The target was a DUF6922 domain-containing protein.

Target sequence: MRDEASDAEIPISTCWLFPEYNFDLMTAEEFFPVIVERILNRGSWAEIRWLLNRYERERIAAWVQRHGYRRLDKRALHYWCWMLGIQAVHKPPWEIESQAIQ

Starting binder: SSAFQRAVEESPERLRRLMRELRELIEDPGPSPEKEERIVQIGMELIVIYFEVNEEERQKAEDWLRRASREQRRALLEEIEREFEAERRRLAQ

All structures and binding changes here were predicted by computer, and none was measured.

The first step changed the binder by S1M/F51W/E57Q, and a large enhancement of predicted binding followed. In helix 3, F51 had rested against target P92, P93 and W94. In a shifted pose, the broader tryptophan spanned target Y69, R70, H90, K91, P92 and W94. E57Q, in helix 4, traded a salt bridge to target R70 and a likely repulsion from E95 for hydrogen bonds to W94 and E95. Binder M1 and Q5 also reached target E20. The mutations shared the credit, and this design became the current lead.

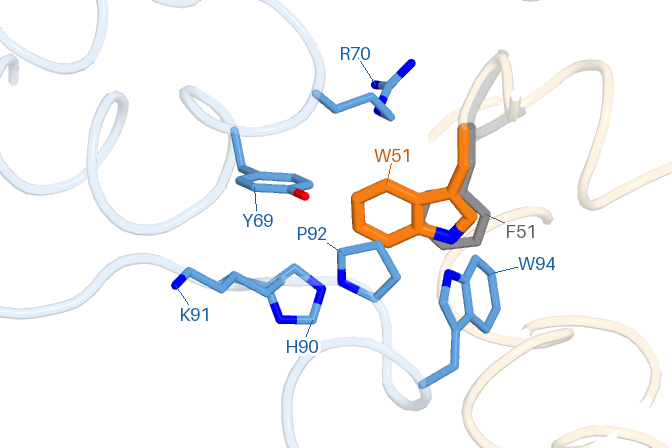
F51W, with the old binder overlaid on the new pose, shows the old side chain in gray, the new in orange, and target Y69, R70, H90, K91, P92 and W94 in blue. Throughout, dashed lines are the polar contacts of just the one model drawn; a bond that most other predictions lack is treated as absent in the text.

Reverting with W51F sent modelled binding down against the current lead. The smaller ring kept target R70, P92 and W94 but no longer reached Y69, H90 or K91. This isolated position 51 and suggested that tryptophan's wider coverage mattered.

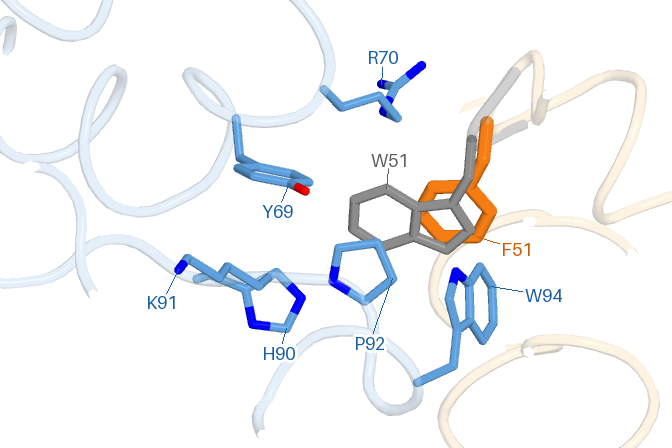
W51F is shown among target Y69, R70, H90, K91, P92 and W94.

In silico, R82E raised affinity for the target. This helix 5 arginine had sat close to target R66, another positive charge. Glutamate only grazed R66, so relief of repulsion was a likelier explanation than a new salt bridge. Binder Y50 also gained a backbone hydrogen bond to target R70. The mutation joined the current lead.

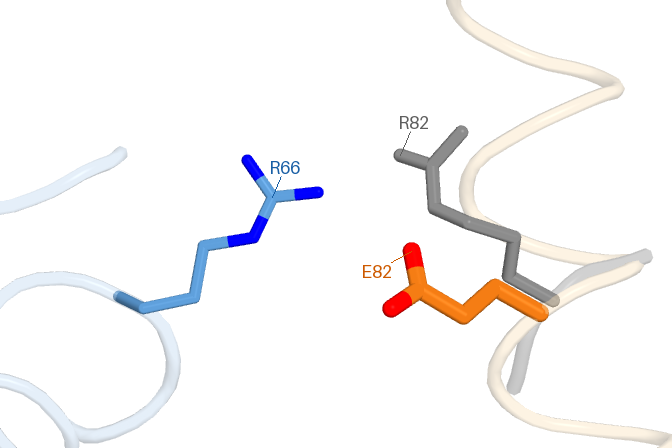
R82E is shown beside target R66.

For the M1R/E52I/R90N variant, predicted affinity fell far below the current lead's. Binder R90, in helix 5, had lain across target Y21, F31 and V34, and the shorter asparagine lost F31. Binder position 1 still touched target E20, while loop position 52 had no stable contact either way. R90N was a plausible cause, though the step did not isolate it.

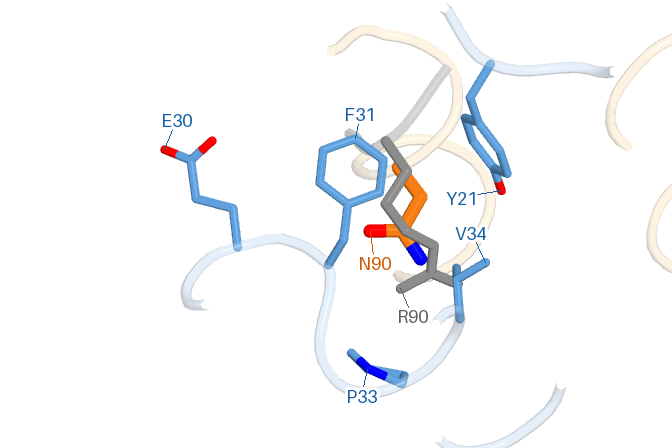
R90N appears with target Y21, F31 and V34.

The next step brought Y50R/A61M/Q93L, and computed binding was severely impaired. Y50, in helix 3, had leaned on and hydrogen-bonded to target R70, whereas arginine put a like charge near target R71. Binder M61 still met target W94. At the binder's C-terminus, leucine kept target F31 but lost glutamine's hydrogen bond to E30. Either loss of polar contact could have contributed.

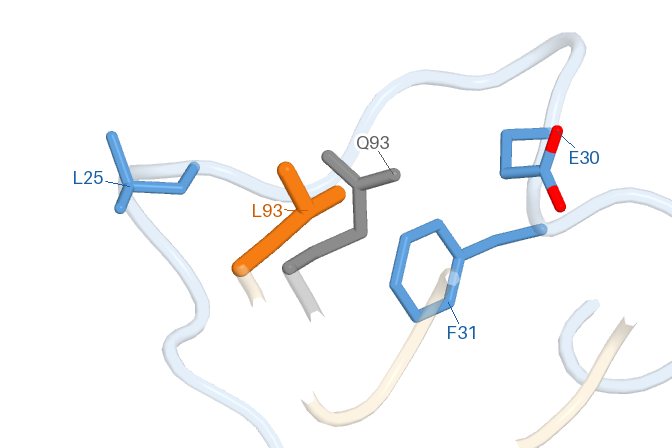
Q93L is drawn with target L25, E30 and F31.

L91I on the binder left expected binding below the current lead's. Leucine, late in helix 5, had touched target Y21. Isoleucine made no lasting contact, perhaps because it branches closer to the backbone.

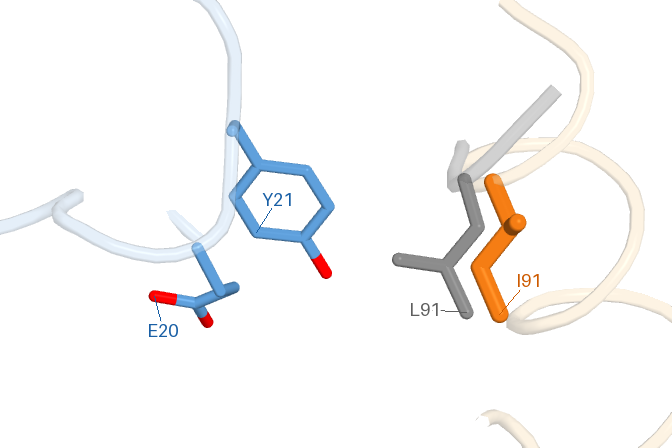
L91I is shown with target E20 and Y21.

F4Y was predicted to leave affinity essentially unaltered. This helix 1 ring only brushed target R70, and tyrosine added a similarly faint touch on R71. Binder M1 and Q5 lost contacts around target E20 and Y21 without evident net cost. The mutation was not carried forward.

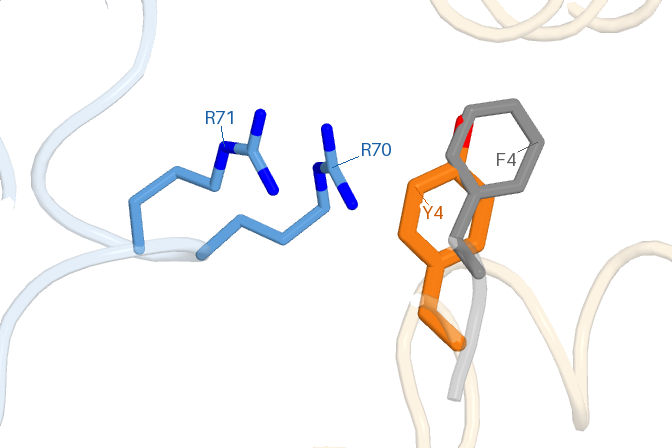
F4Y appears beside target R70 and R71.

With I47F/V53D/R90H, modelled affinity dropped steeply from the current lead. Binder F47 still met target W94, but V53D removed a loop contact with that ring, replacing a nonpolar side chain with a charge. The binder's new histidine kept target Y21, F31 and V34, adding P33 and a hydrogen bond to the E30 backbone. These gains apparently failed to offset the losses, which included binder Y50's backbone bond to target R70.

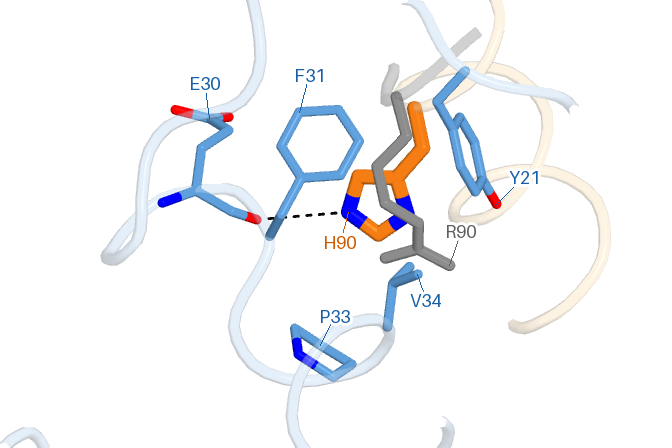
R90H is shown among target Y21, E30, F31, P33 and V34.

Changing the binder by E79L impaired predicted binding. The helix 5 glutamate had rested against and hydrogen-bonded to target H90. Leucine, whose side chain cannot make that bond, merely skimmed target R66. Binder W51 also lost target H90 and K91, suggesting that the glutamate helped seat this region.

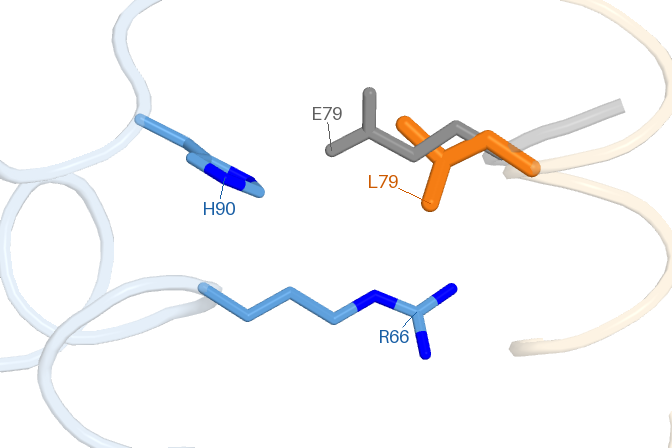
E79L is drawn with target R66 and H90.

R90K moved computed binding down relative to the current lead. Lysine kept the charge but only grazed target Y21 and F31 and lost V34. Arginine's longer reach and flat guanidinium group probably suited this aromatic patch better.

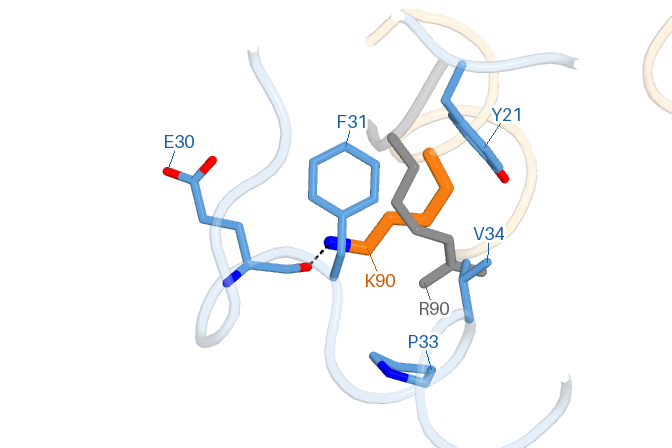
R90K appears with target Y21, F31 and V34.

In the prediction, W64M lowered affinity. The helix 4 tryptophan had covered target P93, W94 and E97. Methionine lost E97, and its flexible chain probably gave the proline and tryptophan rings less surface to rest on.

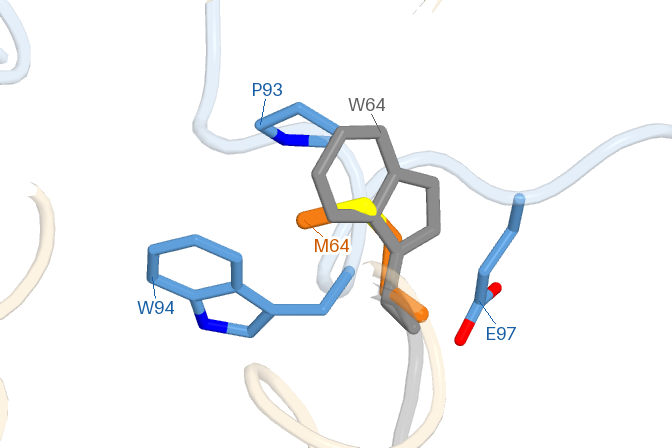
W64M is shown against target P93, W94 and E97.

For Y50E/W51Y/K60I, expected affinity fell sharply. The replaced residues had all been in contact: binder Y50 with target R70, binder W51 with the patch including target H90 and W94, and binder K60 with target W94. The variant could not be placed reliably, so no new contacts were available to explain the drop.

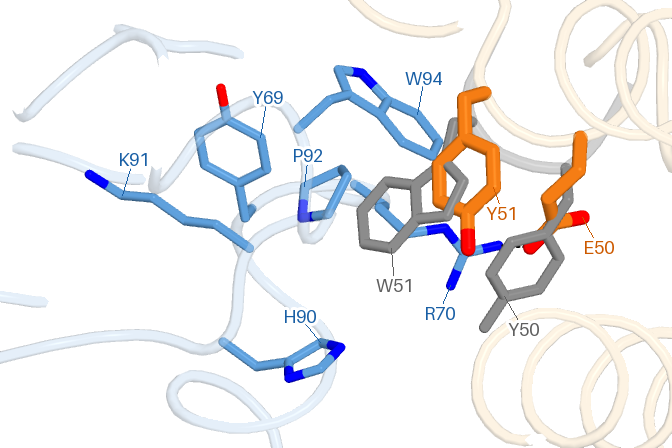
W51Y and Y50E are drawn with target Y69, R70, H90, K91, P92 and W94.

The binder next received Y50E/L91Q/Q93I, and modelled binding weakened. Its E50 kept the backbone bond to target R70 and formed a salt bridge with it, so Y50E did not always disrupt the pose. Binder Q91 scarcely reached target Y21, while binder I93 touched target L25 and F31 but lost the hydrogen bond to E30. The cost could not be assigned to one mutation.

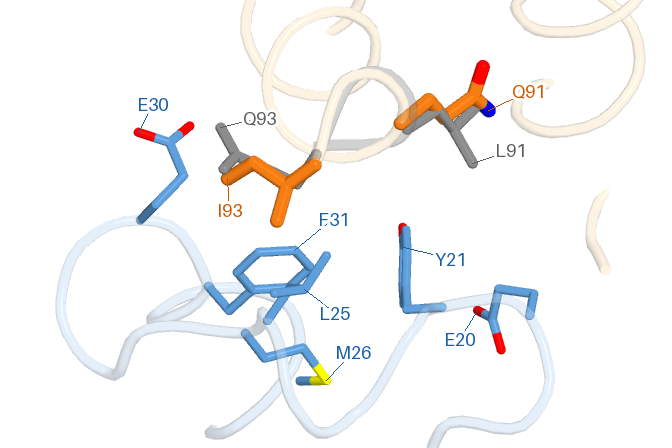
Q93I and L91Q appear with target Y21, L25, E30 and F31.

W64N put predicted binding far below the current lead's and left no dependable pose. Alongside the milder loss with methionine, this suggested that a small polar side chain could not replace a large hydrophobic surface against target P93 and W94.

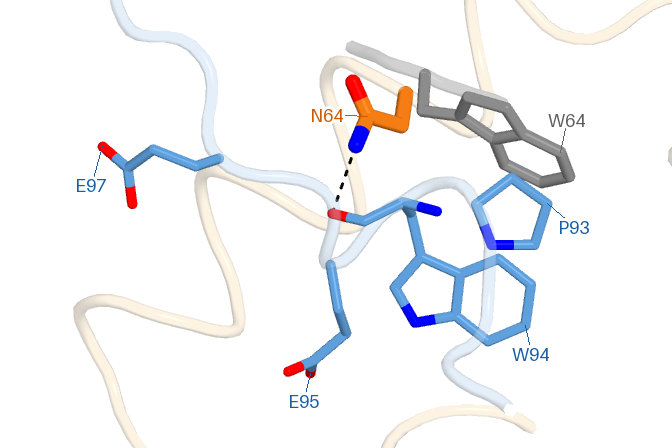
W64N is shown with target P93, W94, E95 and E97.

Q5W was computed to lower affinity. The helix 1 glutamine had hydrogen-bonded to target E20, Y21 and R38, whereas tryptophan lay against target R71 instead. An amide, able both to donate and to accept hydrogen bonds, seemed better matched to that polar cluster.

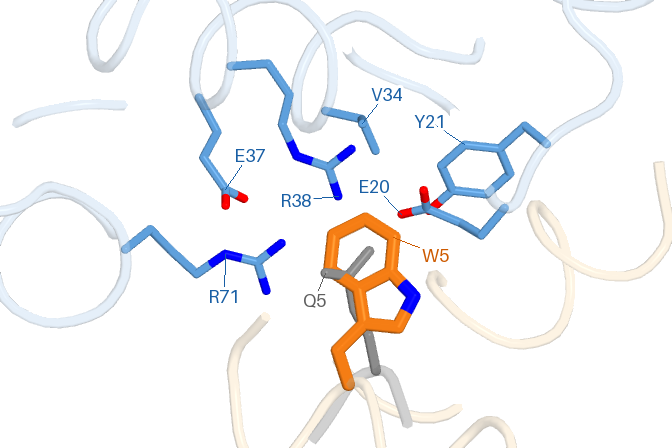
Q5W is drawn with target E20, Y21, R38 and R71.

For Y50F/R67K/E83D, predicted affinity fell far short of the current lead's. Binder F50 still touched target R70 but lost tyrosine's hydrogen bonds to it. Binder D83 preserved the salt bridge to that arginine, and binder position 67 had no stable contact before or after. The missing hydroxyl was a reasonable suspect, though never tested alone, and binder V53 and R90 also lost contacts.

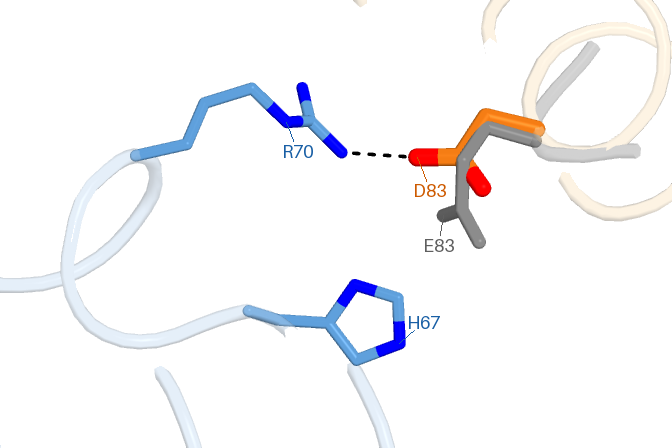
E83D appears beside target H67 and R70.

The best design overall carried S1M/F51W/E57Q/R82E and was predicted to bind far better than the start, with a confidently modelled interface.

Final binder: MSAFQRAVEESPERLRRLMRELRELIEDPGPSPEKEERIVQIGMELIVIYWEVNEEQRQKAEDWLRRASREQRRALLEEIEEEFEAERRRLAQ

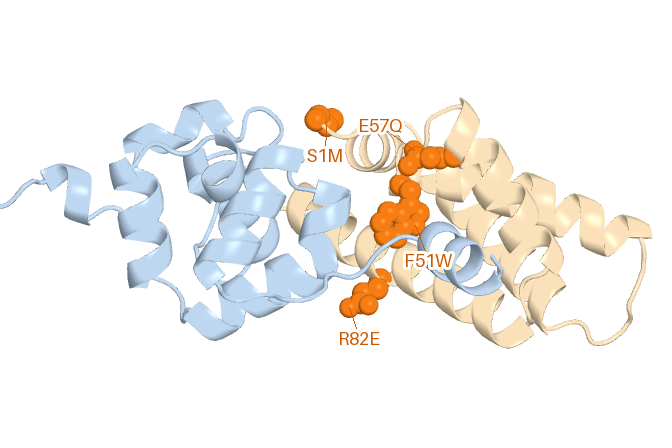
The final complex shows the target in pale blue and the binder in pale orange, with the S1M/F51W/E57Q/R82E side chains as orange spheres.

The predictions favored large aromatic side chains around the target's H90 to E97 segment, with tryptophan preferred at binder positions 51 and 64. Binder I47, V53, K60 and A61 completed the surface around target W94. Target R70 was held by binder Y50's hydrogen bonds and an acid at binder position 83, although those positions were only varied in combinations. The target's Y21, F31 and V34 patch preferred arginine at binder position 90 and leucine at 91, even over close relatives.

Among polar positions, the models favored binder Q5 facing target E20, Y21 and R38, binder E79 facing target H90, and glutamate over arginine at binder position 82, near target R66. They argued against shrinking the interface tryptophans, replacing hydrogen-bonding side chains with hydrophobic ones, and placing positive charge beside the target's arginines.